Nanobody mutations at the surface of a Thermoprotei isomerase

Target, 1-(5-phosphoribosyl)-5-[(5-phosphoribosylamino)methylideneamino] imidazole-4-carboxamide isomerase from Thermoprotei: MIYIMPSIDISDGKAVKRIRGIRGSGIVVGNPIDIASKLYSDGYEYIHVVDLDAAEGRGDNENIIKEIVKIGFKWIQVGGGIRSIEKASRLLSYNVSAIVISTIFYTDTNLFRAILNSIGGEKILVAIDYNSNGNVYIAGWNRGVTTIASALDMIRNYNILGTLFTYISNEGTVKGIDRSICFYASKLDILKEYAGGVSSIEDLVYLKSCGFRFAVIGMALYQGILRGVKYV

Starting nanobody: QVQLQESGGGLVQSGGSLRLSCAASRNLFSILEMGWYRQAPGNQRELVASITSNGVTNYVDSVKGRFTISRDIAENTVYLQMNSLNPEDTAVYYCKGEIIVRGELEDYWGKGTQVTVSS

Predicted structure:
């Protein structure tokens, strides 16, 4: 099975969906708590939440995250601006199921190890935000830091829950998935999640065949594409 | 490999109480949901109570107010406190976990523990 995991990106207290991560692009979707409640009532069991303000160093939306946790999802994972043991521990104290770490994984290995040792690898996903050339980005997708192959080599040094691959070239669109990611995904035996451009059942079937267990989907769900689909 | 081990079943008089425990092995894994199911002879296995990784609980109507599901995250253990037991609660009780292990999301079942409520 591959399951759909709806994505809610939060900026200035509002649910937004940016095109390719560009601030000011895309749409305002609405109130994030109302949207999460609607997704839950529609039968989605897993949710991915991104705090864009925390990611950009412009405050945080932790009060909204705390409310989303109360809704009843089996699983909530949170990314954005997780750059200290204190932040990681605080999110988990709200009963967040797992955290998604990007920037410090690539830029501060000692801090990443300290977080891993403090909270346990079963609570940690590492993000690989990559473009069509296989280059990995951080800092709101503004700074290239490595390649997919090198990121995977780094990940193999740790006992973590999994990896979220985000195809940033198509993120916030319905333009289709990066099929070439299957080459890299087949080399991992930890949890694999995919985001970016998912728009059809055929995309989900393909990702499933590559060993992905979650498809993280925003724009397609907000446009009514894949309506009623929970898994394939 | 994850293994779930139930304990705490037994014989109890009507109106009595039992506490069931379900311990998960100490391997690296992530639990999405734990639940208690029961099966009386000739019946299908039914949900009794569940608890999500976020602490949200659910109960079948017949046990609301009498049964309480809880967990100890540090010990990977889930409990079912059963109060005001009646003979209709007699069944084998099974622990179920929806668990991620080695990148796979799977359902795991315990072997079951017998609960018998005498009149």
């Amino acid at each position: 099975m591959i399951y759909i995991m709806p994505s809610i990106d939060i900026s200035d207290g509002k649910a937004v969906k940016r095109i390719r991560g560009i601030r000011g692009s895309g749409i305002v979707v609405g109130n994030p708590i109302d949207i999460a409640s609607k997704l839950y009532s529609d039968g989605y069991e897993y949710i991915h939440v991104v705090d864009l303000d925390a990611a950009e160093g412009r405050g945080d939306n932790e009060n909204i995250i705390k409310e989303i946790v109360k809704i009843g999802f089996k699983w909530i994972q949170v990314g954005g601006g997780i750059r200290s043991i204190e932040k990681a521990s605080r999110l988990l104290s709200y009963n967040v199921s797992a955290i998604v770490i990007s920037t410090i994984f690539y830029t501060d290995t000692n801090l990443f190890r300290a977080i891993l040792n403090s909270i346990g690898g079963e609570k940690i996903l590492v993000a690989i935000d990559y473009n069509s050339n296989g280059n990995v980005y951080i800092a709101g997708w503004n700074r290239g830091v490595t390649t997919i192959a090198s990121a995977l080599d780094m990940i193999r040094n740790y006992n973590i829950l999994g990896t979220l691959f985000t195809y940033i070239s198509n993120e916030g669109t319905v333009k289709g998935i990066d099929r070439s990611i299957c080459f890299y995904a087949s080399k991992l035996d930890i949890l694999k999640e995919y985001a970016g451009g998912v728009s059809s059942i055929e995309d989900l079937v393909y990702l499933k065949s590559c060993g992905f267990r979650f498809a993280v989907i925003g724009m397609a769900l907000y446009q009514g594409i894949l309506r009623g689909v929970k898994y394939v | 490999q994850v293994q779930l081990q139930e304990s705490g079943g037994g014989l109890v008089q009507s109106g009595g109480s039992l506490r069931l425990s379900c311990a998960a092995s100490r391997n690296l894994f992530s639990i999405l949901e734990m639940g208690w199911y029961r099966q009386a002879p000739g019946n299908q296995r039914e949900l009794v109570a569940s608890i999500t990784s976020n602490g949200v609980t659910n109960y079948v109507d017949s046990v609301k107010g009498r049964f309480t599901i809880s967990r100890d995250i540090a010990e990977n253990t889930v409990y079912l406190q059963m109060n005001s037991l009646n003979p209709e609660d007699t069944a084998v009780y099974y622990c179920k976990g929806e668990i991620i292990v080695r990148g796979e999301l799977e359902d795991y079942w315990g072997k079951g523990t017998q609960v018998t409520v005498s009149s």

The target site combines strand residues, including Y46, W75, L191 and F214, with loop residues such as K74, S97, E122, L161 and R213. All structures and binding effects here are computed, and none of these binders has been made or assayed. Numbering runs sequentially along each chain, without an antibody scheme. Each trial mutates the parent sequence, meaning the best binder so far.

Trial 1. Binder N54, in CDR2, hydrogen-bonds to target S97 and the N95 backbone. What does N54T do? Prediction: The mutation is helpful in silico and joins the parent sequence. T54 trades those bonds for one to the target's F73 backbone and packs against V69. Threonine probably suits this spot by offering both a hydroxyl and a methyl group.

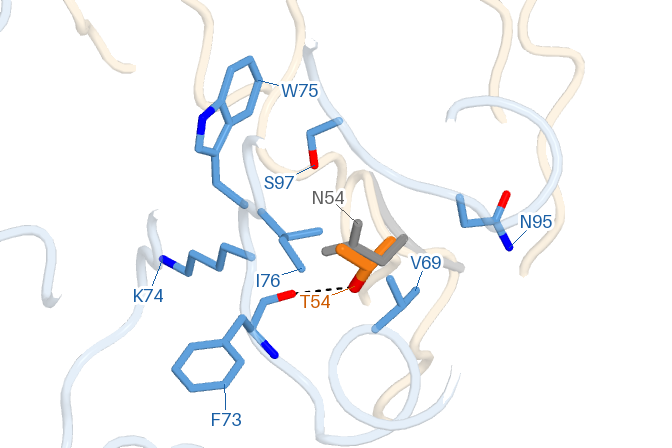
N54T, with the old side chain in gray, the new one in orange, and target residues including V69, F73, N95 and S97 in blue. Each close-up shows one of several predicted models, with close polar atoms joined by dashes; the discussion ignores those that don't recur across predictions.

Trial 2. With binder T54 now engaging target V69 and F73, how does T54Y fare? Prediction: It underperforms badly in silico, so T54 stays. No reliable pose emerges to explain why, though the ring may simply be too large.

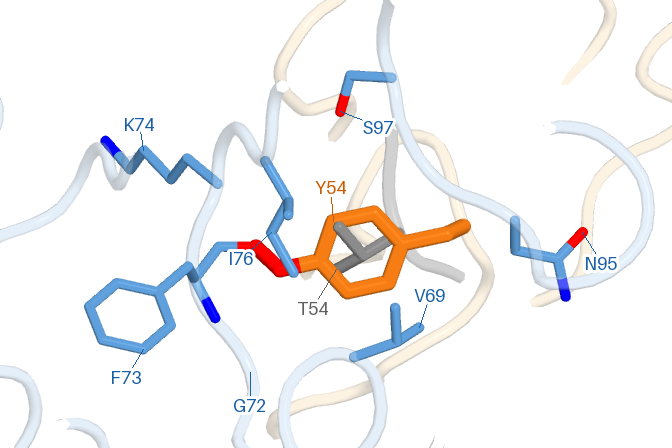
T54Y near target V69, F73 and I76.

Trial 3. In CDR1, binder L32 rests against target Y46 and W75. What is the effect of L32I? Prediction: The predicted effect is positive, and I32 is carried forward. It keeps both aromatic partners and adds target K74, while binder T54 and I100 gain contact with target W75. Branching nearer the backbone may let the surrounding interface fit more closely.

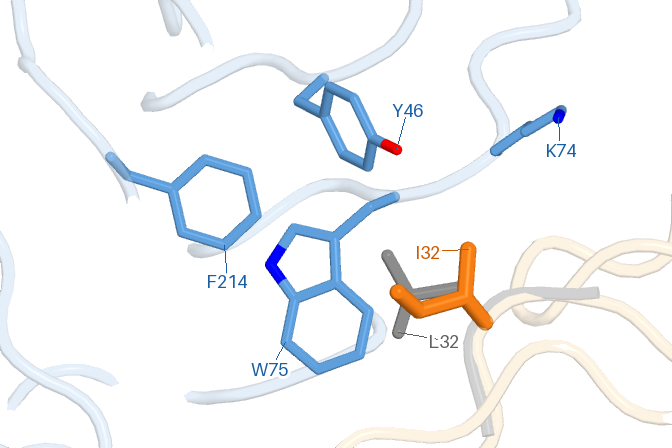
L32I beside target Y46, K74 and W75.

Trial 4. Binder T54 bonds to the target's F73 backbone and now touches W75 and I76. What follows from the reversion T54N? Prediction: It underperforms the parent sequence in silico and is dropped. N54 touches target I76 and regains the S97 bond but gives up F73 and W75, apparently a poor exchange.

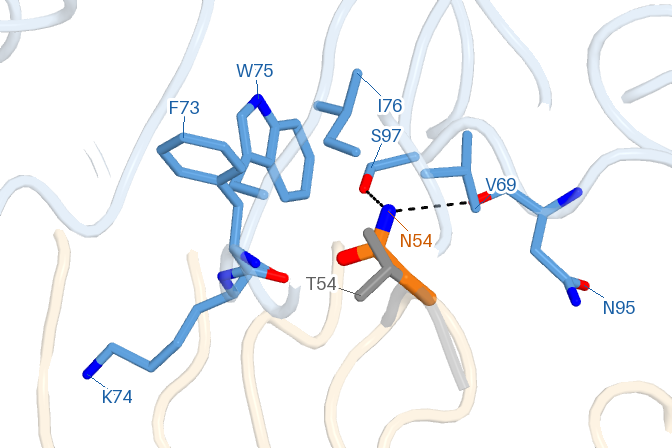
T54N among target F73, W75, I76 and S97.

Trial 5. Binder S53, in CDR2, hydrogen-bonds to target S97 and the K74 backbone, while binder I100, in CDR3, packs against target W75, L161 and L191. How does S53D/I100V compare? Prediction: The pair is predicted to be very harmful, and neither mutation is kept. D53 retains target S97 and forms a salt bridge with K123 but loses the K74 backbone bond. V100 no longer reaches target W75, and binder framework residue R71 loses its bond to target N95. Either mutation could be responsible.

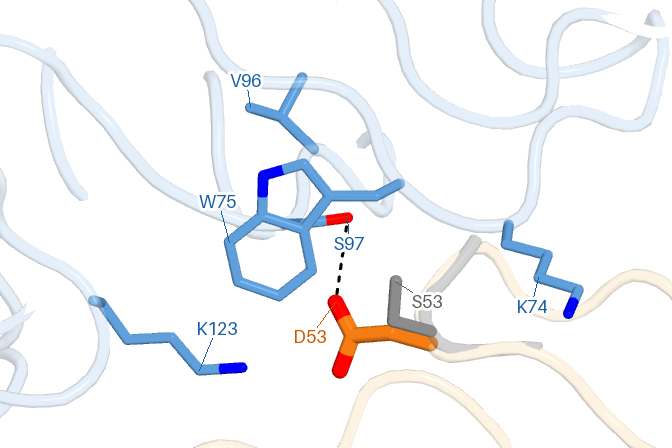
S53D with target K74, S97 and K123.

Trial 6. Binder G103, in CDR3, only grazes target D189, I190, L191 and R213. What happens with G103D? Prediction: The predicted effect is neutral, and G103 remains. D103 packs against target D189 and I190, pairs with K192 and makes a backbone hydrogen bond to R213. Binder R102 also gains a salt bridge to target D189 and a backbone bond to L191. The added contacts do not explain the unchanged outcome.

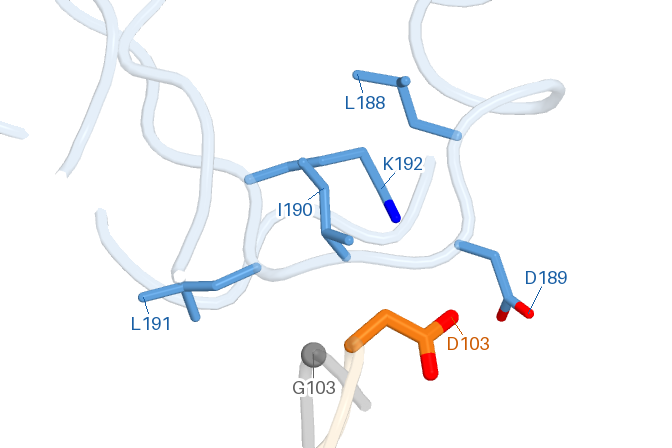
G103D next to target D189, I190, L191 and K192.

Trial 7. Binder S53 links target S97 and the K74 backbone. What does S53Y bring? Prediction: It is predicted to be strongly harmful and is discarded. Y53 lies against target V96 and S97 and bonds to K123, but both of serine's hydrogen bonds disappear. Binder S30, E33 and T54 lose contacts too, suggesting that the bulky ring unsettles its surroundings.

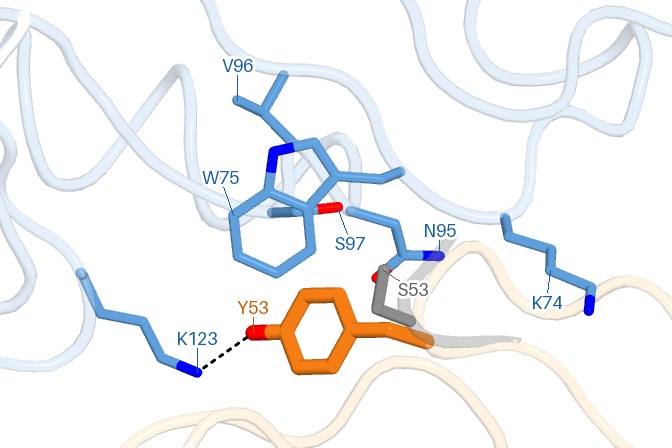
S53Y alongside target K74, V96, S97 and K123.

Trial 8. Binder S30, in CDR1, touches target W75 and L161 and hydrogen-bonds to the E122 backbone. How does S30M perform? Prediction: The predicted effect is negative, so serine stays. M30 spreads over target W75, S97, E122 and K123, but this packing seems not to repay the loss of the hydrogen bond and the L161 contact.

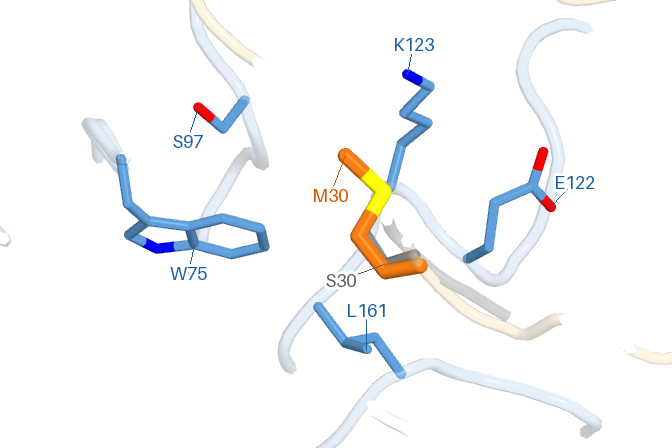
S30M amid target W75, S97, E122 and K123.

Trial 9. Binder I100 sits on the hydrophobic patch of target W75, L161 and L191. What is expected of I100W? Prediction: It underperforms by a wide margin in silico and is set aside. W100 keeps target W75 and L191 but exchanges L161 for R213 and F214. Binder L105 loses target F214, binder E98 its bond to target Y46, and binder E33 its packing against target K74. The indole probably crowds its CDR3 neighbors.

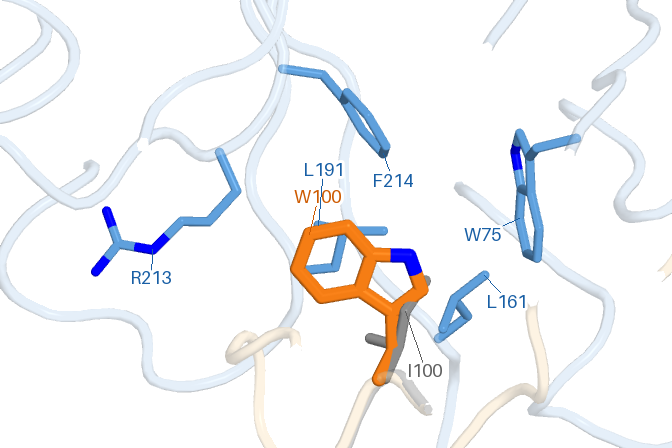
I100W with target W75, L161, L191, R213 and F214.

Trial 10. Given binder S30's packing against target W75 and L161 and its bond to the E122 backbone, what does S30I do? Prediction: The predicted effect is strongly negative, leaving the parent sequence unchanged. I30 preserves the packing but lacks the bond, and binder I100 loses target W75. As with methionine, replacing a small hydroxyl side chain with nonpolar bulk is the likely problem.

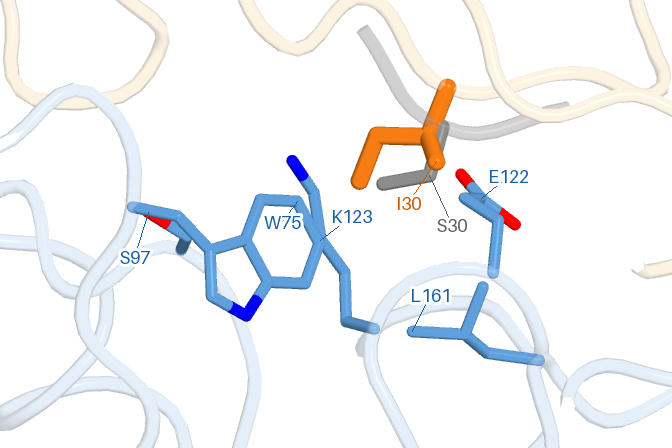
S30I near target W75, E122 and L161.

Trial 11. Binder F29, in CDR1, just brushes target E122, while binder T54 engages target F73, W75 and I76. What comes of F29T/T54N? Prediction: The pair underperforms severely in silico and is not retained. T29 stays marginal to the interface. N54 bonds to the target's V69 and F73 backbones and touches N95, but leaves W75 and I76, and binder R71 loses its bond to target N95. Trial 4 suggests that T54N contributes, while F29T is never tried alone.

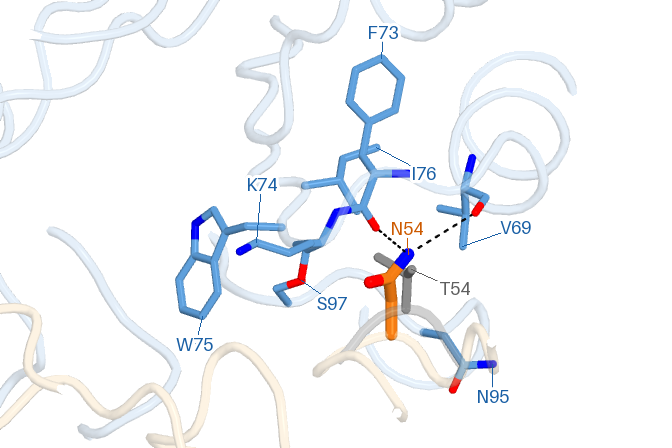
T54N beside target V69, F73 and N95.

Trial 12. Binder T52, in CDR2, leans on target K74. How does T52I fare? Prediction: It is predicted to be harmful, so T52 is kept. I52 touches target G72 as well as K74, but binder T54 trades target F73, W75 and I76 for V69. The larger side chain may push the loop out of position.

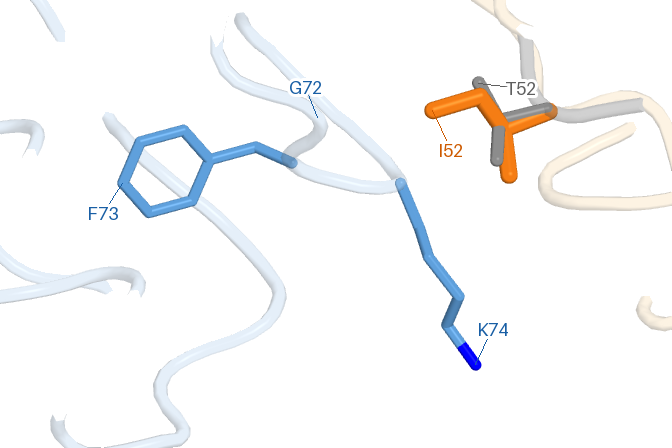
T52I by target G72, F73 and K74.

Trial 13. Binder R102, in CDR3, makes only glancing contact with target D189. What is the effect of R102K? Prediction: The mutation is predicted to be harmless but offers no clear gain, and it is not adopted. K102 merely skims target D189 and I190, consistent with a charge-preserving swap at the rim.

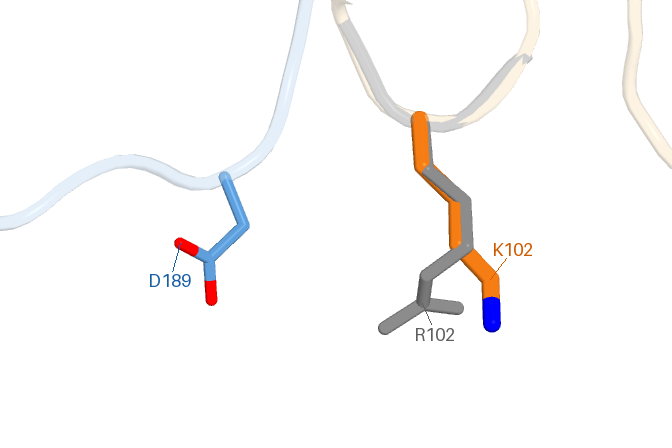
R102K and target D189.

Trial 14. Binder L28, in CDR1, contacts target N159, and binder T52 contacts target K74. How does L28F/T52V compare? Prediction: It outperforms the parent sequence in silico, and both mutations are kept. F28 covers target G121, E122, N159, I160 and L161. V52, close to threonine in shape, still touches target K74, although binder E33 loses its packing there. The ring's broader footprint is a plausible cause, but neither mutation is isolated.

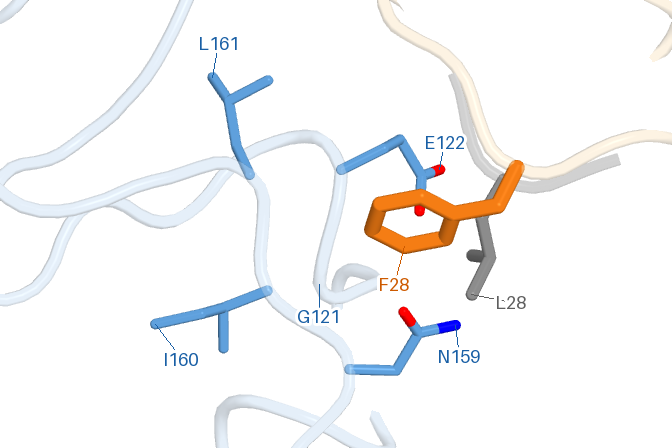
L28F with target G121, E122, N159, I160 and L161.

The best design carries L28F/L32I/T52V/N54T, far outperforms the starting nanobody in silico, and has a confidently modelled interface: QVQLQESGGGLVQSGGSLRLSCAASRNFFSIIEMGWYRQAPGNQRELVASIVSTGVTNYVDSVKGRFTISRDIAENTVYLQMNSLNPEDTAVYYCKGEIIVRGELEDYWGKGTQVTVSS

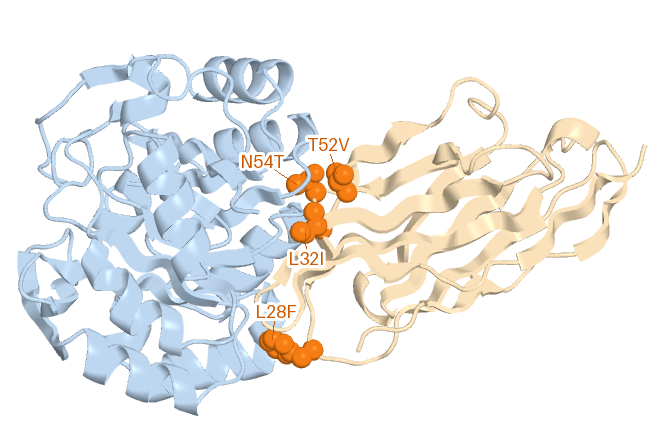
The final complex, with the target pale blue, the binder pale orange, and side chains that differ from the start as orange spheres.

Against this target, the predictions favor compact hydrophobic side chains around W75. Binder I32 spans target Y46, K74 and W75, and binder I100 spans target W75, L161 and L191. Nearby, binder L105 covers target Y3, Y46 and F214. An aromatic ring at binder position 28 is favored in combination with valine at 52. Acidic residues complete the modelled interface, with binder E33 and E98 pairing with target K74 and binder E104 with target R213, though no trial varies them.

The predictions also favor small hydroxyl side chains where the target offers its backbone: binder S30, S53 and T54 bond to target E122, K74 and F73, respectively. They argue against methionine or isoleucine at binder position 30, isoleucine at 52, tyrosine at 53 or 54, asparagine at 54 and tryptophan at 100. Binder positions 102 and 103 tolerate the charged replacements tried, but extra contacts there bring no predicted benefit.